The starting design is a nanobody that sits across helices and loops of its target, a DUF45 domain-containing protein.

Target: MIATTEEQHLLEKWQKKLCLQEWRIKLVTHLRPEEMSVSNAAGCTDWSESIKTARIEIINPACYGDRIVPFNFEKTLVHELLHLKFSFWCQDEYSVADRLMHQMIDDLARALTEGDSDED

Starting design: QVQLVESGGGLVQAGGSLRLSCAASGFKVRDYPVGWYRQAPGKQRELVAAIYTLGSTKYADFVEGRFTISRGNAKNTVYLQMNSLSVEDTAVYYCATERIYHHGQYEMYWGQGTQVTVSS

Co-folded model of the target and the binder:
């Protein structure tokens, strides 16, 4: 699913804000769950550090599921981009530390994209 | 290891109040989003209220200011105060928590549910 012009603009905006312009990123959106590279995910990032390329996948909002945290495209995109900022993180995927890091990434993504609060 | 145990349901007259409790073990309620869902017979389960890691809350539109979600960090418990109940609030109420990790993957953990029945 080719990203829309609006979705591509958001990617470019956040690449600039996060200083990730050296990355060549393919953004694929509106994926059905079976099209995602990872199960039970709203977004997925696969990257190669050596050639600075990445593929970001984002789920179709209709398939997001019955979750406590509501779907937000921009928040999901920023969450996936933050994985590139933390690409040096090499921890056991099932450790407590890894789970807490991923929750922190999601909290940061939400804070950065809520938009109408500078700090209030 | 993650467990959620709801209590406080029961039969109540329309216009009455109930306070639901969700006792959590295996995690701290302040570290992950926690939500209350409900499912009435023949209907899909729906989010009623949520409390997020930084303390903000969200309510479904049908709540109309009648319910309040809160948490007691010392007791590791999340509460739902339900006031001005009507027959349409009759449902099984579930406590849930959402934990995210690697590439936006998530797990939902559910309690067993507590029945709320509102008589007219």
């Amino acid at each position: 699913m080719i990203a829309t012009t609006e979705e591509q603009h958001l990617l470019e905006k956040w690449q600039k804000k996060l200083c990730l312009q050296e990355w060549r990123i393919k953004l694929v959106t509106h994926l059905r769950p079976e099209e995602m590279s990872v199960s039970n995910a709203a977004g997925c990032t696969d990257w190669s550090e050596s050639i600075k390329t990445a593929r970001i996948e984002i789920i179709n909002p209709a398939c997001y599921g019955d979750r406590i945290v509501p779907f937000n495209f921009e928040k999901t995109l920023v969450h996936e981009l933050l994985h590139l900022k933390f690409s040096f993180w090499c921890q056991d995927e099932y450790s407590v530390a890894d789970r807490l890091m991923h929750q922190m990434i999601d909290d940061l993504a939400r804070a950065l994209t809520e938009g109408d609060s500078d700090e209030d | 290891q993650v467990q959620l145990v709801e209590s406080g349901g029961g039969l109540v007259q329309a216009g009455g109040s109930l306070r639901l409790s969700c006792a959590a073990s295996g995690f701290k309620v302040r570290d992950y989003p926690v939500g209350w869902y409900r499912q009435a017979p023949g209907k899909q389960r729906e989010l009623v209220a949520a409390i997020y890691t930084l303390g903000s809350t969200k309510y479904a539109d049908f709540v109309e200011g009648r319910f309040t979600i809160s948490r007691g960090n010392a007791k590791n418990t999340v509460y739902l105060q339900m006031n001005s109940l009507s027959v349409e609030d009759t449902a099984v109420y579930y406590c849930a928590t959402e934990r995210i990790y690697h590439h936006g993957q998530y797990e939902m953990y559910w309690g067993q549910g507590t029945q709320v029945t509102v008589s007219s």

Binder P33, Y37, Y52 and E98 gather around the target loop carrying I68 and V69, while CDR3, the third binding loop, reaches target N40, R99 and H102. Numbering is sequential along each chain, and edits always concern the binder. All structures and binding effects here are computed estimates that experiments would have to confirm.

## Candidate 1

Problem: Binder Y52 hydrogen-bonds to target I68's backbone, A96 grazes I68, and M108 rests against it. What follows from Y52->W, A96->P and M108->F?

Solution: Computed binding goes down sharply, and no reliable pose emerges. Tryptophan may fit poorly or proline may distort the fold, but the effects cannot be separated.

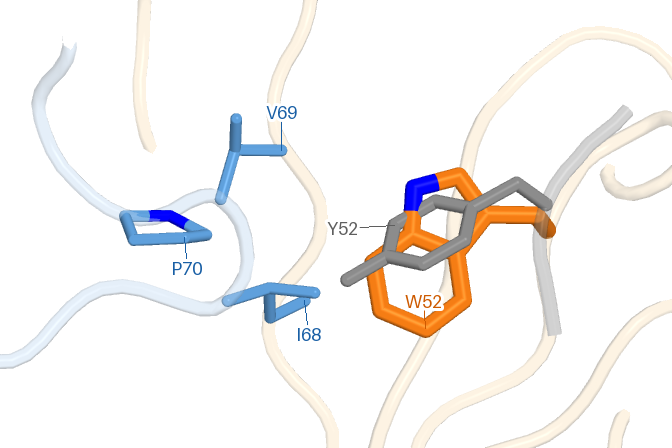
Y52->W beside target I68, V69 and P70, with the old side chain gray, the new orange and the target blue. Throughout, dashed lines are the polar contacts of just the one model drawn; some don't hold up in repeat predictions, and the text doesn't count them.

## Candidate 2

Problem: Binder R99 lies near target R99, another positive charge. How does R99->I fare?

Solution: It is predicted to strengthen binding and becomes the current lead. Isoleucine packs against the target arginine, probably replacing repulsion with nonpolar contact. Binder H102 and H103 gain hydrogen bonds to target D98 and E93, respectively.

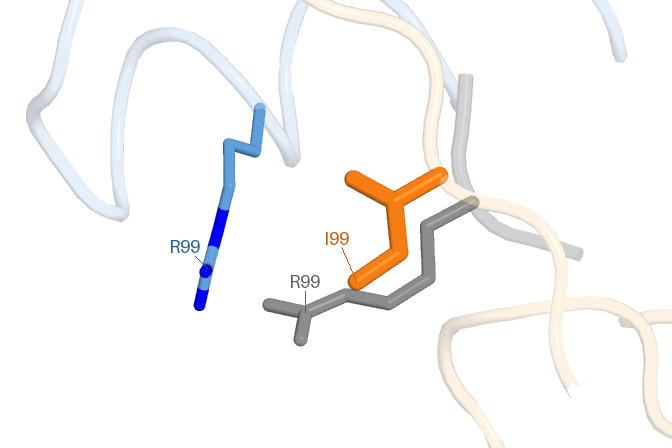
R99->I beside target R99.

## Candidate 3

Problem: Binder T53 touches target Q103 and hydrogen-bonds to D107. What does T53->R do?

Solution: The calculation disfavors it. Arginine forms a salt bridge with target D107 but approaches positive R110, which may offset the attraction.

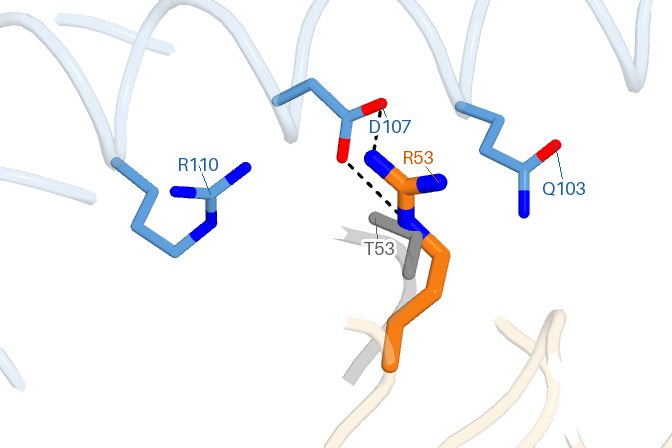
T53->R with target Q103, D107 and R110.

## Candidate 4

Problem: What about T53->L, at that same contact with target Q103 and D107?

Solution: It underperforms in silico. Leucine touches both residues but loses the hydrogen bond, suggesting that threonine's small, hydroxyl-bearing side chain suits this spot.

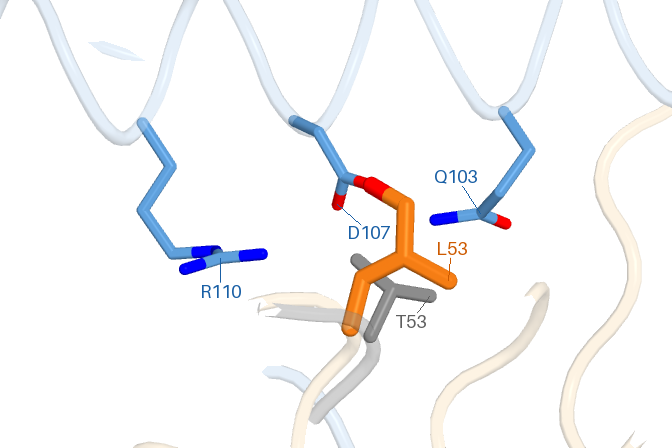
T53->L with target Q103, D107 and R110.

## Candidate 5

Problem: Besides its hydrogen bond, binder Y52 lies against target I68, V69 and P70. How does Y52->R compare?

Solution: It is predicted to weaken binding greatly. Arginine leaves that loop and pairs with target E114, near positive R110. The salt bridge apparently cannot replace tyrosine's hold on the loop.

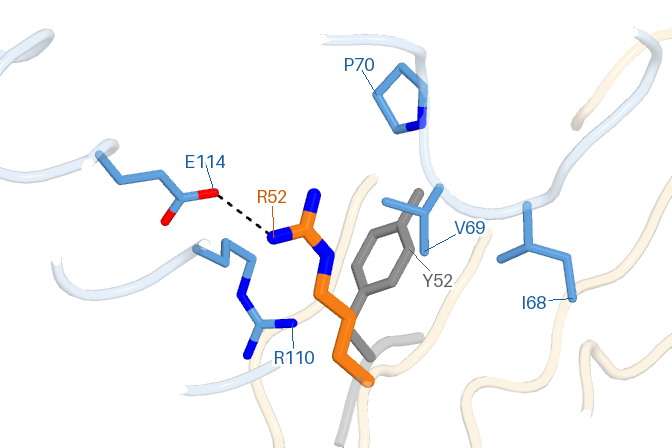
Y52->R with target I68, V69, R110 and E114.

## Candidate 6

Problem: Binder I100 contacts target H102 and D106, binder Y101 meets target R99, and binder Y106 shares a backbone hydrogen bond with target N40. What do I100->L, Y101->N and Y106->F do together?

Solution: Computed binding falls steeply. Leucine touches target H102 and Q103, asparagine has no stable partner, and phenylalanine leaves target N40, touching D106. CDR3 appears to rearrange, with no single edit clearly responsible.

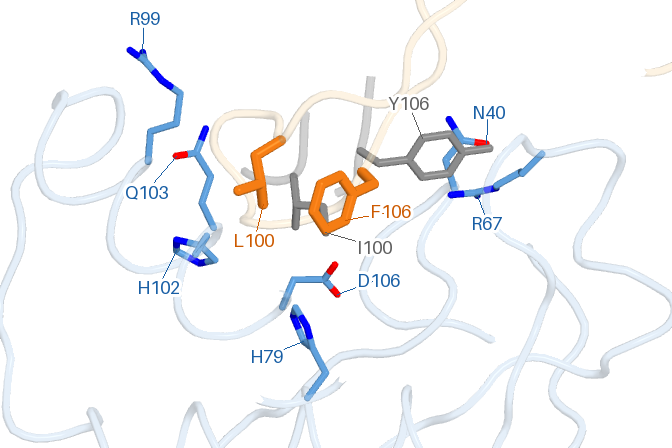
I100->L and Y106->F with target N40, R67, H102 and D106.

## Candidate 7

Problem: Binder G35 grazes target I68, binder Y52 holds that loop, and binder H103 hydrogen-bonds to target E93. How do G35->F, Y52->Q and H103->R fare?

Solution: The set is strongly disfavored and yields no dependable pose, so contacts cannot explain the result.

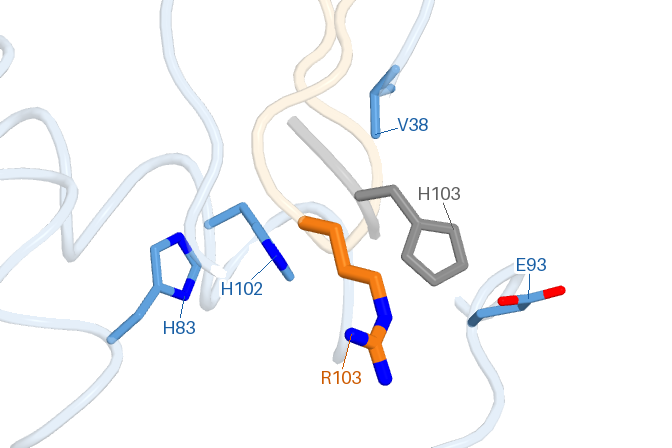
H103->R, laid onto the earlier design's pose, near target V38 and E93.

## Candidate 8

Problem: Binder Y106 rests against target N40 and R67. What does Y106->V do?

Solution: It outperforms the current lead in silico and replaces it. Valine keeps the backbone bond to target N40 and contact with R67, although binder E98 loses its salt bridge to that arginine. Valine's preference for an extended backbone may help.

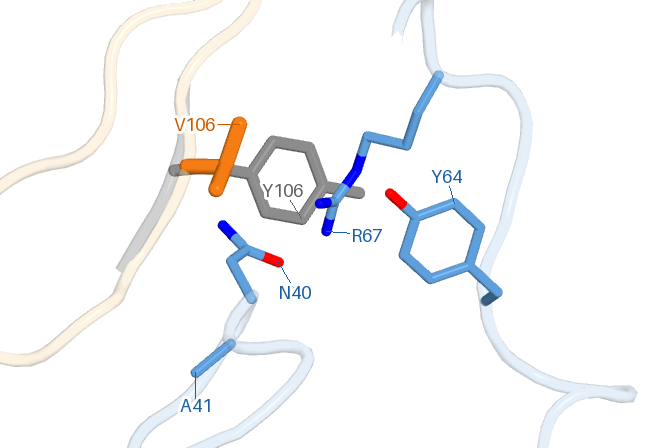
Y106->V with target N40 and R67.

## Candidate 9

Problem: Binder H102 hydrogen-bonds to target Q91 and D98 and touches E93. What follows from H102->Y?

Solution: Computed binding goes down. Tyrosine only brushes target E93, probably because its longer ring cannot reproduce histidine's bonding geometry.

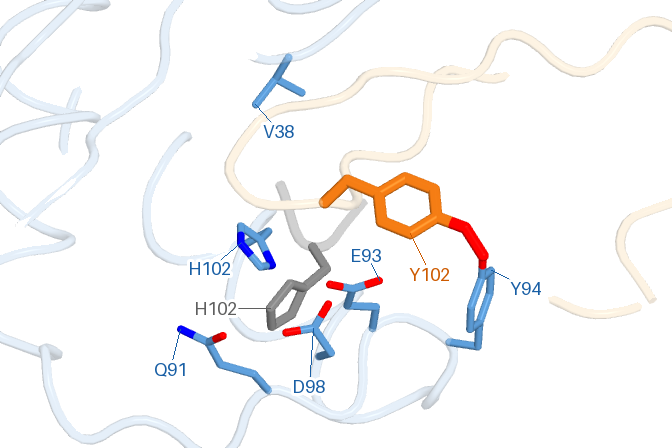
H102->Y with target Q91, E93 and D98.

## Candidate 10

Problem: Binder Y101 meets target R99, binder G104 skims target N40 through G43, and binder M108 touches target I68. What about Y101->F, G104->D and M108->L?

Solution: The calculation favors the trio, and all three edits join the current lead. Phenylalanine stays against target R99, while leucine only grazes D66 and R67. Aspartate hydrogen-bonds to target H79 and H83, despite negative E80 nearby. Those bonds may explain the gain, but no candidate isolates them.

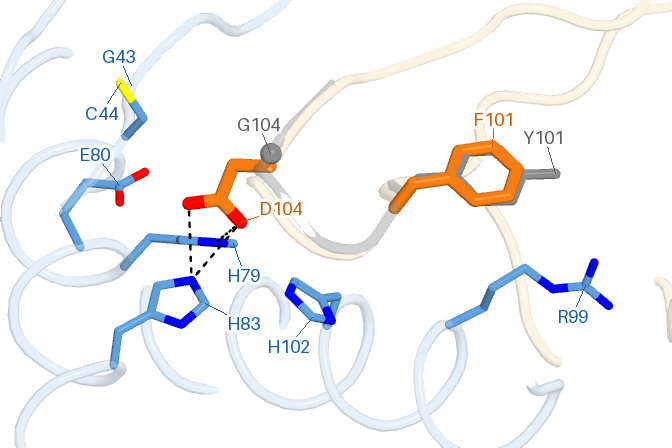
G104->D and Y101->F with target H79, E80, H83 and R99.

## Candidate 11

Problem: Binder P33 nestles against target I68 and V69. How does P33->E fare?

Solution: Weaker binding is predicted. Glutamate hydrogen-bonds to target Q103 but loses I68 and approaches acidic D106 and D107, which likely repel it.

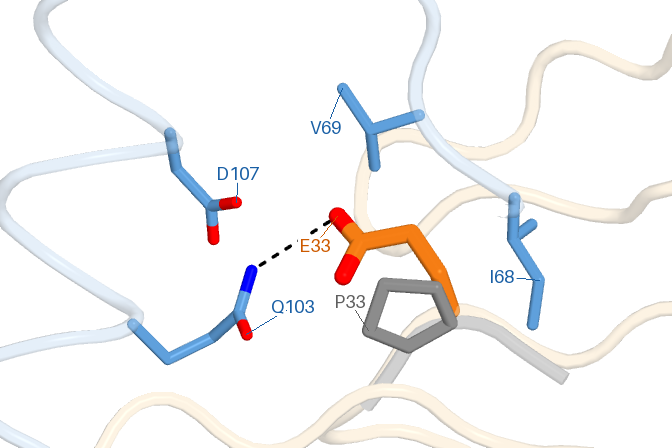
P33->E with target I68, V69, Q103 and D107.

## Candidate 12

Problem: Binder L54 has no regular partner, A96 grazes target I68, and binder I100 contacts target H102 and D106. What do L54->S, A96->M and I100->T do?

Solution: They underperform badly in silico. Serine skims target R110, threonine loses D106, and methionine presses on I68, whose backbone bond to binder Y37 disappears. Crowding and lost packing may both contribute.

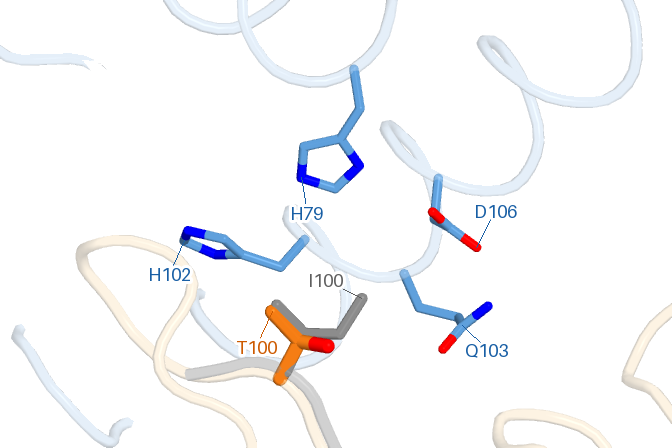
I100->T with target H102 and D106.

## Candidate 13

Problem: What does I100->L do alone, at that contact with target H102 and D106?

Solution: It is disfavored by the calculation. Leucine keeps both partners, so the contacts offer no clear explanation; isoleucine's branching may simply fit better.

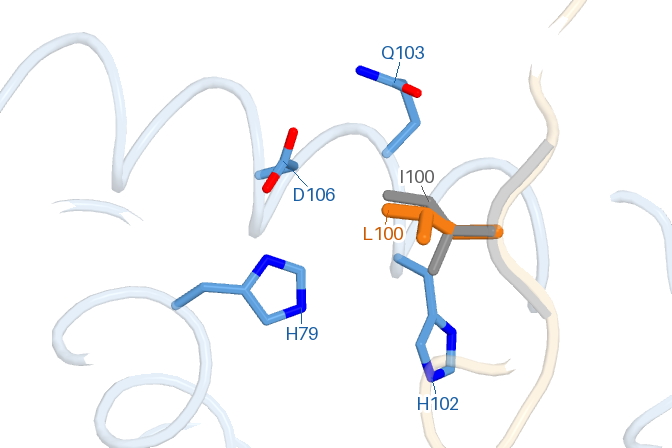
I100->L with target H102 and D106.

## Candidate 14

Problem: Binder G26, in CDR1, makes no lasting target contact. What follows from G26->D?

Solution: Computed binding is essentially unchanged, and the edit is not kept. Aspartate scarcely reaches target R99, suggesting a peripheral position.

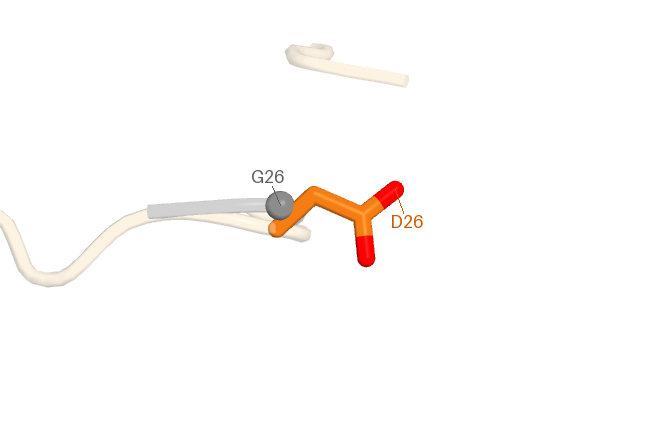
G26->D, with no target residue close enough to draw.

## Candidate 15

Problem: Binder G35 just reaches target I68. How does G35->M fare?

Solution: Predicted binding weakens greatly. Methionine contacts target I68 and V69, but binder P33 loses both, and binder Y52 loses its hydrogen bond to the loop. The added bulk seems to displace existing contacts.

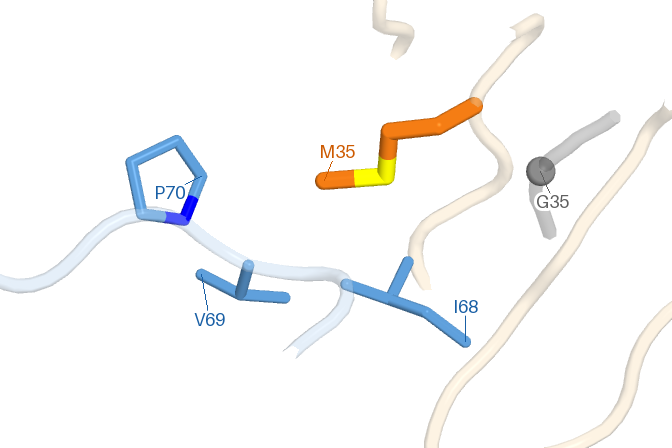
G35->M with target I68, V69 and P70.

## Candidate 16

Problem: Binder Q105 and E107 brush target N40, while binder V106 bonds to its backbone and touches target R67. What about Q105->L, V106->A and E107->M?

Solution: The calculation strongly disfavors them. Leucine meets target V38 and N40, methionine remains marginal, and alanine keeps the backbone bond but loses R67. Binder H102 also releases target D98. These losses plausibly outweigh the new packing.

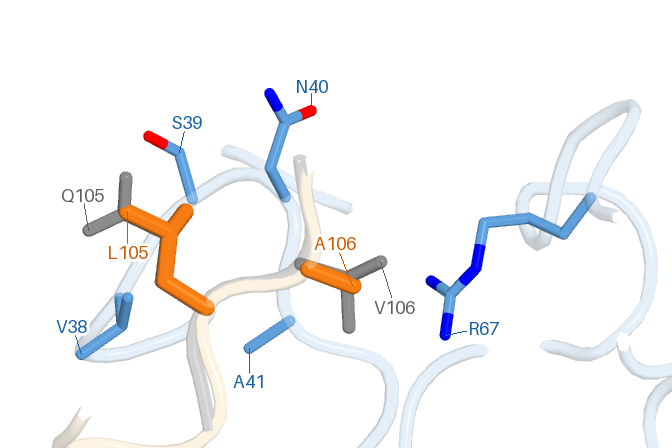
Q105->L and V106->A with target V38, N40 and R67.

## Candidate 17

Problem: At binder G35, lightly touching target I68, what does G35->L do?

Solution: Computed binding goes down. Like methionine, leucine contacts target I68 and V69 at the expense of binder P33's packing and Y52's hydrogen bond. Glycine probably leaves room the loop needs.

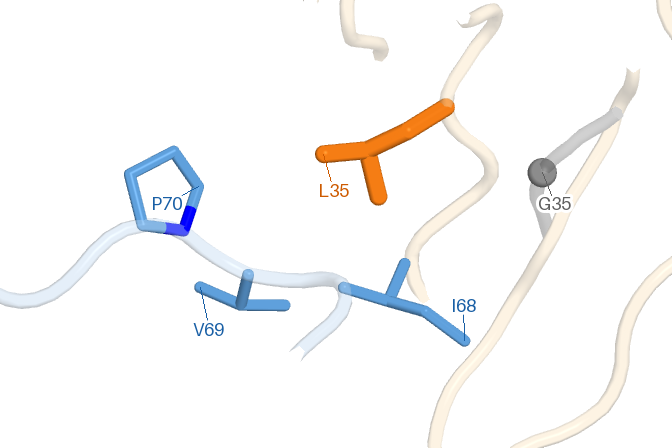
G35->L with target I68, V69 and P70.

## The final design

The best design is candidate 10, carrying R99->I, Y101->F, G104->D, Y106->V and M108->L. It far outperforms the start in silico, and its interface is predicted with confidence.

Final design: QVQLVESGGGLVQAGGSLRLSCAASGFKVRDYPVGWYRQAPGKQRELVAAIYTLGSTKYADFVEGRFTISRGNAKNTVYLQMNSLSVEDTAVYYCATEIIFHHDQVELYWGQGTQVTVSS

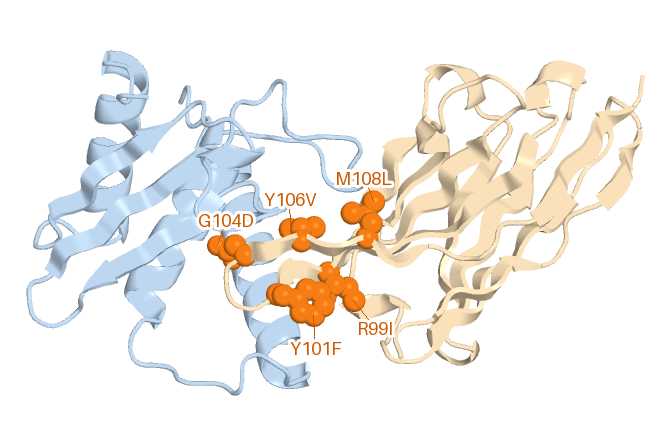
The final complex, with the target pale blue, the binder pale orange and side chains that differ from the start as orange spheres.

The predictions favor a binder that cradles target I68 and V69, using proline at binder position 33 for packing, and tyrosines at 37 and 52 plus glutamate at 98 for hydrogen bonds to the loop's backbone. Against the target helices, they favor binder threonine at 53, isoleucines at 99 and 100, an aromatic ring at 101 and histidine at 102. Binder D104 appears to suit target H79 and H83, though it is tested only in combination, and compact binder V106 holds target N40 and R67.

The calculations argue against bulk at binder position 35, against trading away the hydrogen bonds at 52, 53 and 102, and against charges that face their own kind at 33, 52, 53 and 99.